# Designing a minibinder against an anti-sigma factor antagonist

A binding site made of hydrophobic side chains, exposed backbone and a few charges poses a problem of compromise. A binder has to cover the nonpolar surface closely, yet any polar group that it buries loses its hydrogen bonds to water and needs a new partner. The anti-sigma factor antagonist from Amycolatopsis presented such a site, spread over helices and their neighbouring loops.

Target sequence: MSQPPGSLKLETTWPQDGLAVVVVGGDLDMLTAPRLRGVLDELLARSPKAIVVDLTSVEFLGSAGLAALMRAHEQAGDVRLRIVAPAREVHRAFTVTGLDEVLALYPTREAALTAV

Starting binder, 78 residues: MGFPAYRIYFPLSISKEKVKKRLEALAKKRGAFVIPLKQRGNRSAINIMPSNFELTEEHVREVLKEFPNIEIEKIPIP

Here is the predicted structure of the unmutated complex.
């Protein structure tokens, strides 16, 4: 595949002690979702208070991306996993699968940050 | 296109915990997540969301075959 490795952008920041924000851009599919999984596994190993996964700039969210988020949810223990999923096609992926009934979804990063 | 989820509907007379445990065993074997849902009208609902292409609708039907009045809806995911 000549394109996909550059189609996902991930940036992790720590705006507060114990609060990580992962900003995700581009495509979350079978080729790229493993990179997000690796970042989330690494963050969870540090036992933060919360992880905010910001999907605002995601162009495509497929089943592999949803699976990566669910895996992180199941491994979170006491870590609070919060997902920024704006009301768009990306948010729809959560509602059709019922993940909106399991995951903590927020329309904006500000909402997710103030909830922690 | 990705791998679909399966939504299982069943009467409230059937133990949701029993159905959930059967689906959890399948999920562990084949790679999936079991997502209990809020009640849908007068029925219980649970999704099973595969993490890969190995889990099929037939696998779901087989582990639930002893329960009456099960309905399975295939939910395509992009």
């Amino acid at each position: 595949m000549s394109q996909p490795p550059g189609s996902l952008k991930l940036e992790t920041t720590w705006p507060q002690d114990g609060l990580a924000v992962v900003v995700v851009g581009g495509d979350l599919d079978m080729l790229t979702a493993p990179r997000l999984r690796g970042v989330l596994d690494e963050l969870l190993a540090r036992s933060p208070k919360a992880i905010v996964v910001d999907l605002t700039s995601v162009e495509f969210l497929g089943s592999a991306g949803l699976a990566a988020l669910m895996r992180a949810h199941e491994q979170a223990g006491d870590v609070r996993l919060r997902i920024v999923a704006p009301a768009r096609e990306v948010h729809r992926a959560f509602t059709v699968t019922g993940l909106d009934e399991v995951l903590a979804l927020y329309p904006t990063r500000e909402a997710a940050l103030t909830a922690v | 296109m990705g791998f679909p989820a399966y939504r299982i509907y069943f009467p409230l007379s059937i133990s949701k915990e029993k159905v959930k445990k059967r689906l959890e065993a399948l999920a562990k074997k084949r790679g999936a997540f079991v997502i209990p849902l809020k009640q849908r009208g007068n029925r219980s609902a649970i999704n099973i969301m595969p993490s890969n292409f190995e889990l099929t609708e037939e696998h779901v039907r087989e582990v639930l075959k002893e329960f009456p009045n099960i309905e399975i809806e295939k939910i395509p995911i992009p």

All structures and binding effects described here were model predictions, and experiments might show something different. Each variant carried a single mutation and was compared with its parent, the best design up to that point.

## The central strand and the C-terminal loop

Once F33M was in the sequence, predicted affinity was lower. The binder's Phe33, on its second strand, had lain against Ala67, Met70, Arg71 and Glu74 on a target helix. Methionine reached only Ala67 and Met70. The binder also shifted, and its Met49 lost the target's Leu99 while its Ile77 lost Ser63. A flexible chain was probably a poor substitute for a broad, flat ring, even though both were hydrophobic.

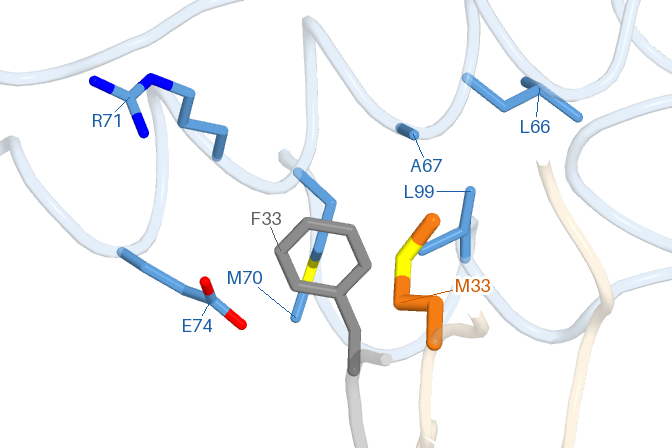
F33M beside the target's Ala67, Met70, Arg71 and Glu74, with the old side chain in gray, the new one in orange and target residues in blue. Here and below, any dashes link polar atoms that lie close in one sampled model; the text counts only contacts that most of the models share.

The I77V mutant was expected to bind about as avidly as the parent, which was retained. Ile77, in the binder's C-terminal loop, rested on the target's Ser63 and Thr97, and valine reached both. The extra carbon of isoleucine apparently added little.

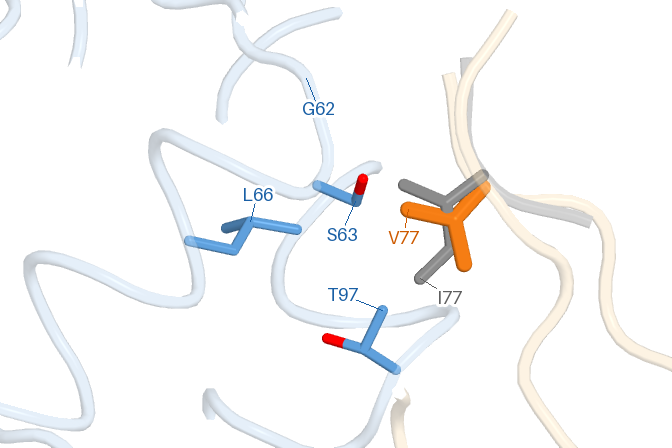
I77V with the target's Gly62, Ser63, Leu66 and Thr97.

The I75D variant looked like a worse binder than the parent in the prediction. Ile75, in the same loop, had made a hydrophobic contact with the target's Val96, which aspartate only grazed. A short, charged side chain favors water and probably had little to gain beside valine's methyl groups.

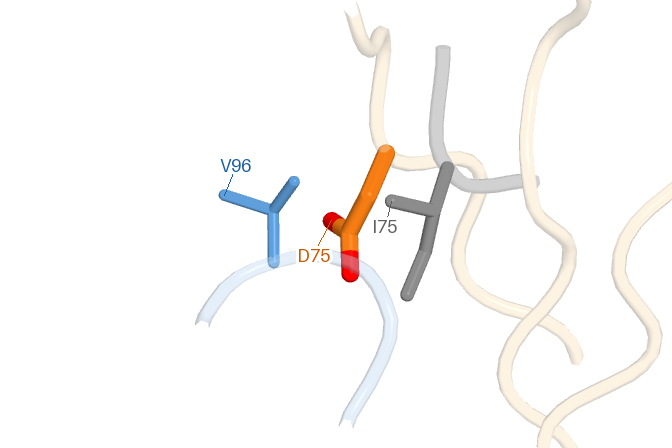
I75D with the target's Val96.

## The helix face and the adjoining hydrophobic patch

Grafting F33G onto the parent greatly loosened its predicted grip on the target. Glycine removed the whole side chain that had covered the target's helix from Ala67 to Glu74, and the complex could no longer be modelled with confidence. The new contacts were therefore unknown. Both the missing ring and glycine's tendency to destabilize strands could have contributed.

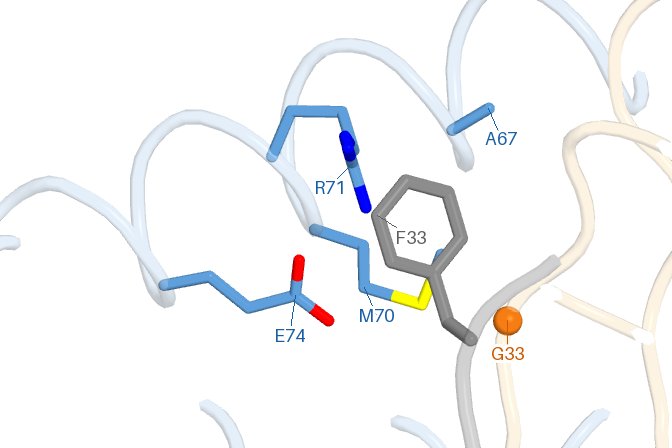
F33G with the target's Ala67, Met70, Arg71 and Glu74.

With F33Q in the sequence, computed affinity fell. Like methionine, glutamine kept the target's Ala67 and Met70 but lost Arg71 and Glu74. The binder's Met49 gained a contact with Ala67, which evidently did not compensate. An amide could in principle have paired with either charged residue, but no such hydrogen bond appeared.

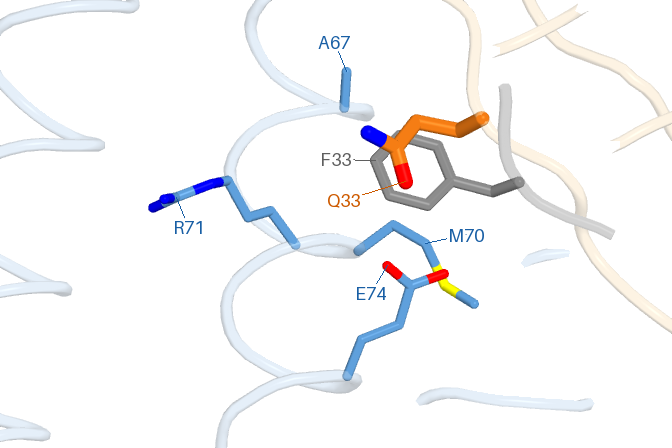
F33Q with the target's Ala67, Met70, Arg71 and Glu74.

The F33P mutant was predicted to bind less avidly than the parent. Proline also retained only Ala67 and Met70 of the target. Its small, puckered ring folds back onto the backbone, so it probably lacked the reach of phenylalanine. It also removed a backbone NH, which is often costly in a strand.

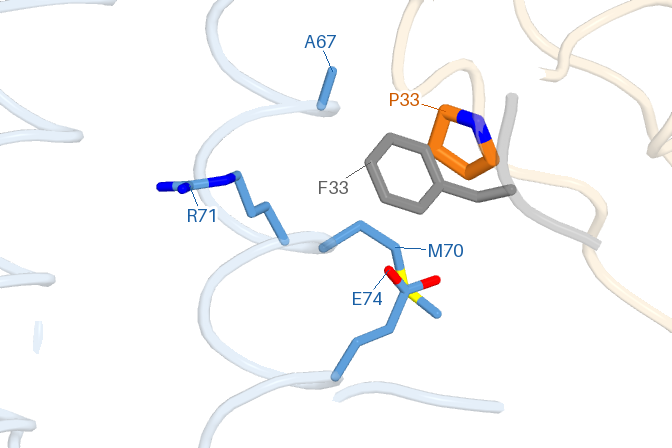
F33P with the target's Ala67, Met70, Arg71 and Glu74.

In the model, the F33R variant looked like a far worse binder than the parent. No reliable binding arrangement emerged to compare with the helix contacts of Phe33, so any explanation was tentative. Arginine might have paired with the target's Glu74, but it would also have brought a positive charge close to Arg71 and to the nonpolar Ala67 and Met70.

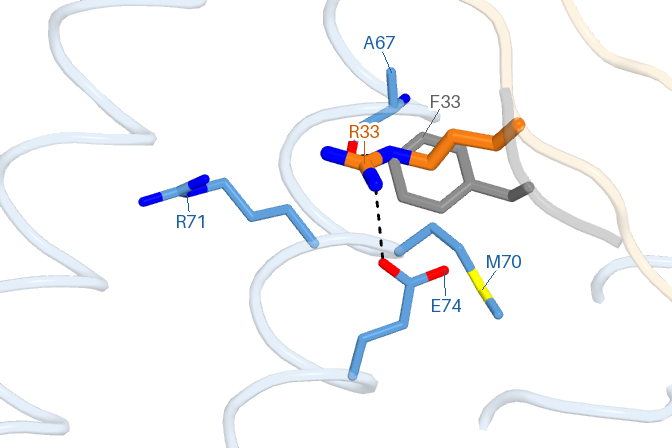
F33R with the target's Ala67, Met70, Arg71 and Glu74.

Introducing M49L loosened the parent's computed grip. Met49, on the binder's third strand, had nestled among the target's Leu66, Met70, Thr97 and Leu99. Leucine only brushed Leu66, Thr97 and Leu99, and no longer met Met70. Because both residues are hydrophobic, the likely difference was shape: unbranched methionine can thread into spaces that the shorter, forked leucine cannot fill.

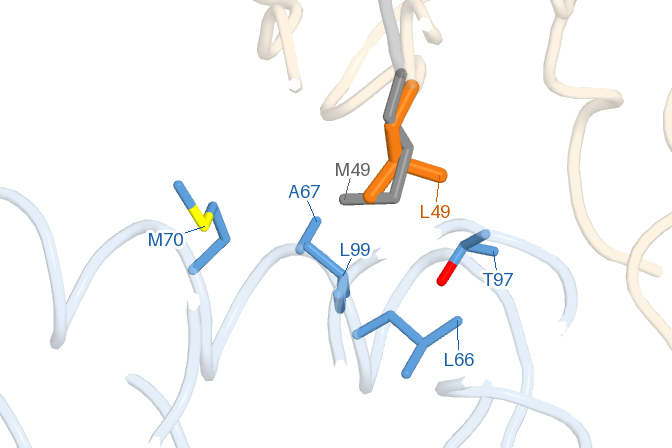
M49L with the target's Leu66, Ala67, Met70, Thr97 and Leu99.

Once F33Y was in place, affinity was predicted to be lower. Tyrosine met the same target residues as phenylalanine, namely Ala67, Met70, Arg71 and Glu74, so the contacts did not explain the loss. Its hydroxyl made no hydrogen bond to the target and may have been crowded or partly shielded from water. The starting design thus remained the parent.

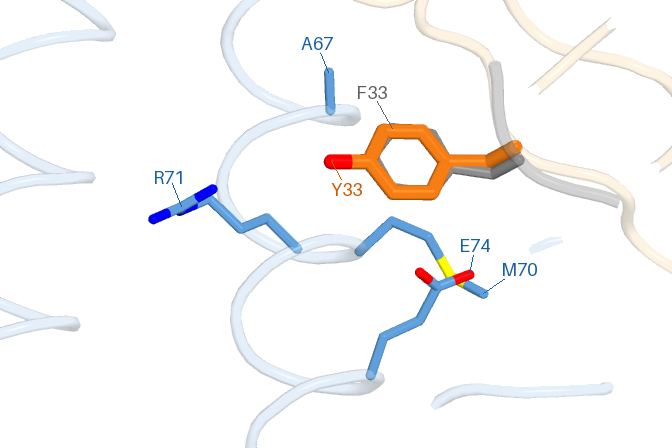
F33Y with the target's Ala67, Met70, Arg71 and Glu74.

## The binder's framework and the target's loops

The A45V mutant was expected to bind more avidly than the parent, and it became the new parent. Neither alanine nor valine at this position on the third strand touched the target consistently. The binder's Arg40 even lost its salt bridge to the target's Glu101, so the contacts did not account for the gain. Valine, branched at its beta carbon, favors strands and may have steadied the binder's sheet.

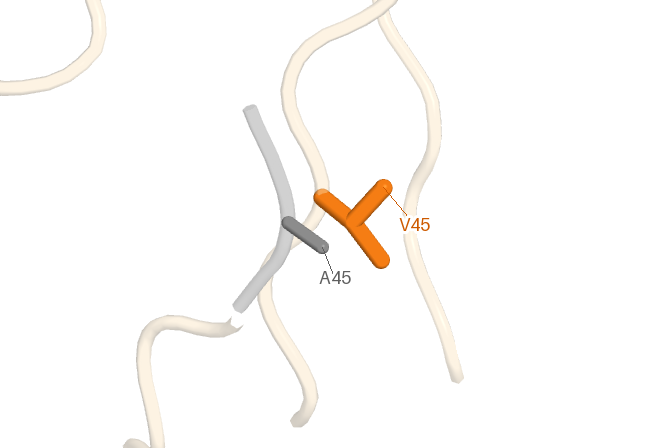
Close-up of A45V, with no target residue near enough to be drawn.

The P36H variant looked like a much worse binder than this parent in the prediction. Both proline and histidine, on the second strand, only skimmed the target's Glu101, and the changes appeared elsewhere. The binder's Ile35 gained a contact with Gly98, but its Phe3 lost packing against Ser63 and Ala64, and its Met49 lost Met70. Proline restricts backbone rotation and may have held the strand in a shape that seated these other residues.

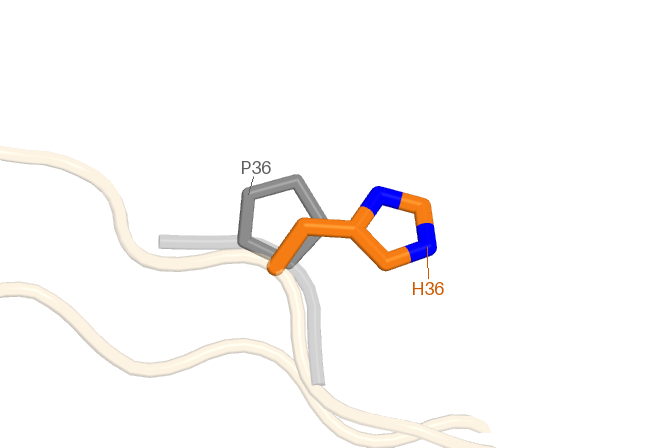
Close-up of P36H, with no target residue near enough to be drawn.

Grafting F53R onto the parent weakened its modelled hold on the target. Phe53, in a binder loop, had leaned against the target's Met30, whereas arginine found no lasting partner. The binder's Met1 picked up the target's Phe60, but Phe3 lost packing against Ser63 and Ala64, and Pro78 lost its backbone hydrogen bond to Ser63. An aromatic ring suits methionine's polarizable sulfur, and replacing it with a charge seemed to unsettle this whole edge of the interface.

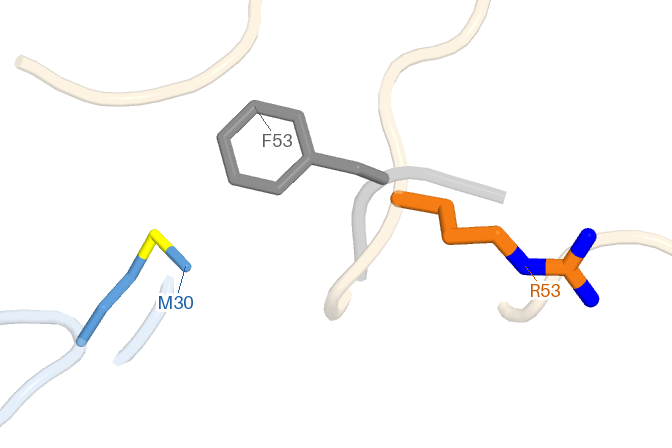
F53R with the target's Met30.

Once L37N was in the sequence, predicted affinity was higher, and the mutation was carried forward with A45V. Leu37, in the loop after the second strand, had simply rested against the target's Gly98 and Glu101. Asparagine kept those contacts and added hydrogen bonds to the backbone of Gly98 and to Glu101. Exposed backbone and a carboxylate make a polar surface, which an amide probably matched better than a hydrocarbon of similar size.

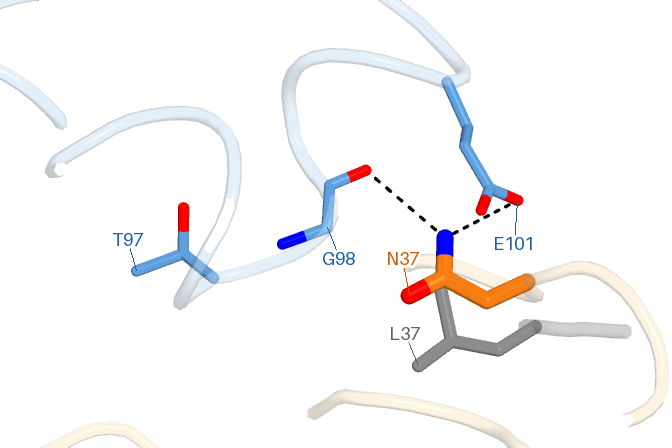
L37N with the target's Thr97, Gly98 and Glu101.

The P50G mutant was predicted to bind far more avidly than the parent and replaced it, so the parent now carried A45V + L37N + P50G. Position 50, on the third strand, had no persistent contact with the target before or after. The surrounding interface, however, rearranged. The binder's Phe3 gained Met30 and its Ile75 gained Thr97, while its Met49 lost Met70 and its Ile77 lost Gly62 and Leu66.

That exchange did not by itself explain so large a gain. Trading the most constrained residue for the most flexible may have let the backbone settle into a better fit. Since removing the proline at position 36 had done the opposite, the value of rigidity seemed to depend on its location.

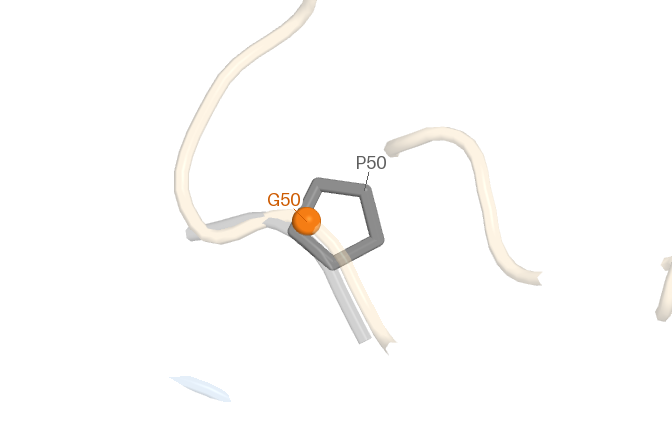
Close-up of P50G, with no target residue near enough to be drawn.

## The side chains of the second strand

The F33H variant looked like neither a better nor a worse binder than the parent in the model, and it was not adopted. Histidine preserved the contacts with the target's Ala67, Met70, Arg71 and Glu74 and added a hydrogen bond to Glu74. That bond may have offset the cost of a smaller, more polar ring. Together with the tyrosine result, obtained on an earlier parent, this suggested a preference for a compact aromatic ring whose polar atoms, if any, found a partner.

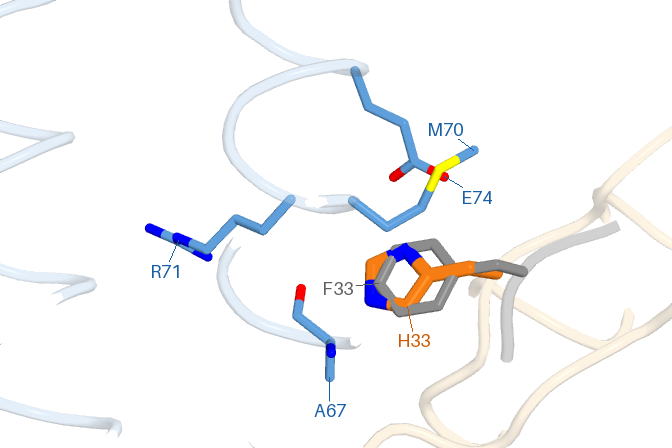
F33H with the target's Ala67, Met70, Arg71 and Glu74.

Grafting I35V onto the parent left its predicted grip essentially unchanged, and isoleucine was kept. Ile35 touched the target's Gly98, Leu99 and Val102. Valine gave up Gly98, and the binder's Phe3 lost Ala67, but the contacts with Leu99 and Val102 survived. These hydrophobic partners were probably the ones that mattered at position 35.

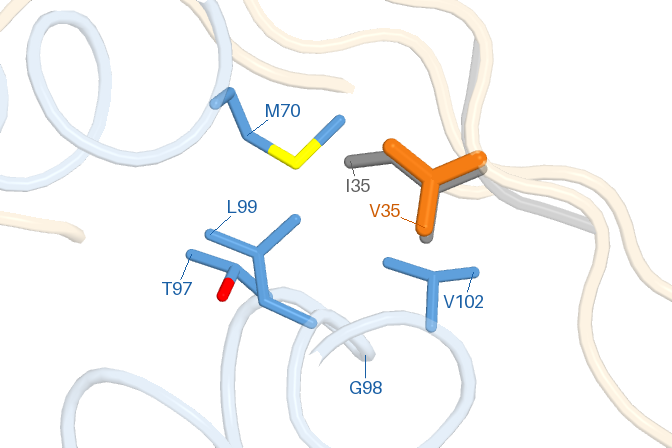
I35V with the target's Met70, Thr97, Gly98, Leu99 and Val102.

## The N-terminal loop

With F3T in the sequence, computed affinity was lower. The binder's Phe3 had spread across the target's Met30, Ser63, Ala64 and Ala67 while its backbone formed a hydrogen bond with Ser63. Threonine kept that bond and added another to Ser63, but touched none of the other residues. The extra hydrogen bond apparently could not repay the loss of nonpolar coverage.

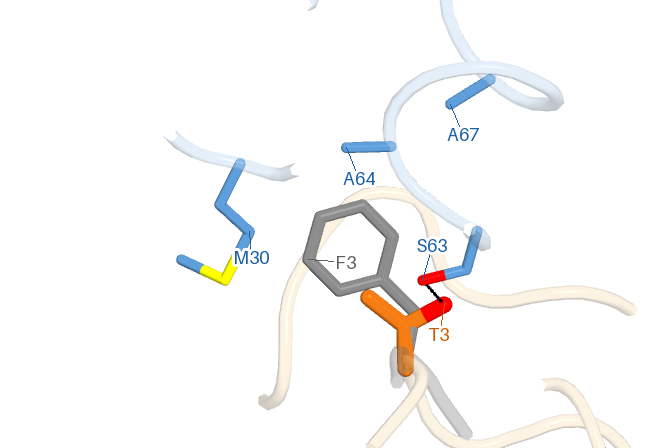
F3T with the target's Met30, Ser63, Ala64 and Ala67.

The F3Y mutant was expected to bind about as avidly as the parent, which stayed in place. Tyrosine reproduced the packing against the target's Met30, Ser63, Ala64 and Ala67, along with the backbone hydrogen bond. In contrast to position 33, this loop position seemed to accommodate a hydroxyl, perhaps because it could face the solvent.

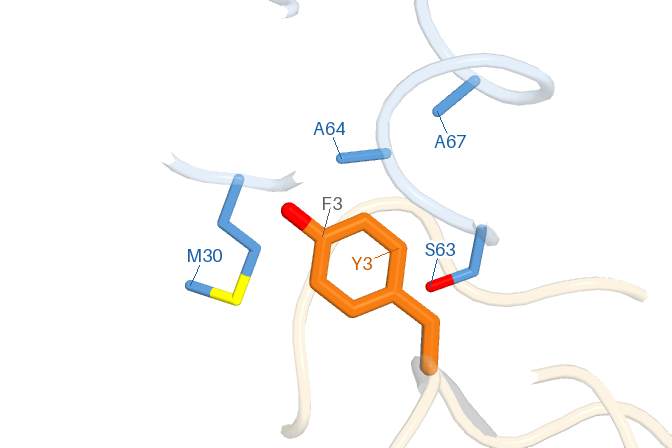
F3Y with the target's Met30, Ser63, Ala64 and Ala67.

## What this target wants from a binder

The best design was A45V + L37N + P50G. It was predicted to bind far better than the starting design, and its interface was modelled with confidence.

Final sequence: MGFPAYRIYFPLSISKEKVKKRLEALAKKRGAFVIPNKQRGNRSVINIMGSNFELTEEHVREVLKEFPNIEIEKIPIP

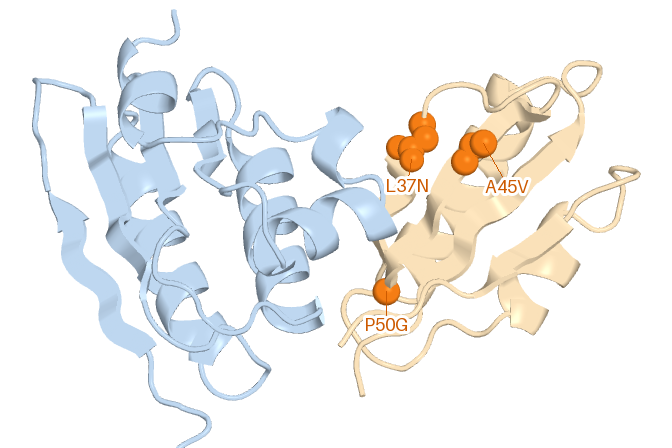
The final complex, with the target in pale blue, the binder in pale orange and the side chains that differ from the start as orange spheres.

The predictions favored aromatic rings over the target's helix face and beside its Met30. Binder position 33 did best with phenylalanine or histidine, position 3 with phenylalanine or tyrosine, and position 53 with phenylalanine rather than arginine. The hydrophobic patch around the target's Leu66 and Leu99 favored the reach of Met49. Isoleucine and valine served about equally at binder positions 35 and 77, and Ile75 supplied nonpolar cover for the target's Val96 and Thr97.

Along the target's exposed backbone, the predictions favored hydrogen bonding. The binder's Asn37 bonded to the backbone of Gly98, although its bond to Glu101 was not seen in the final model. The binder's Arg7 and Asn47 bonded to the backbones of Val96 and Thr97, and the backbones of its Lys38 and Pro78 bonded to Glu101 and Ser63, respectively, though none of these residues was varied. Within the binder's framework, the preferred residues were Pro36, Val45 and Gly50, all with little or no direct contact.

The changes to avoid, according to the predictions, were nonaromatic residues or tyrosine at position 33, threonine at position 3, leucine at position 49, histidine at position 36, and charges in place of the hydrophobic side chains at positions 53 and 75.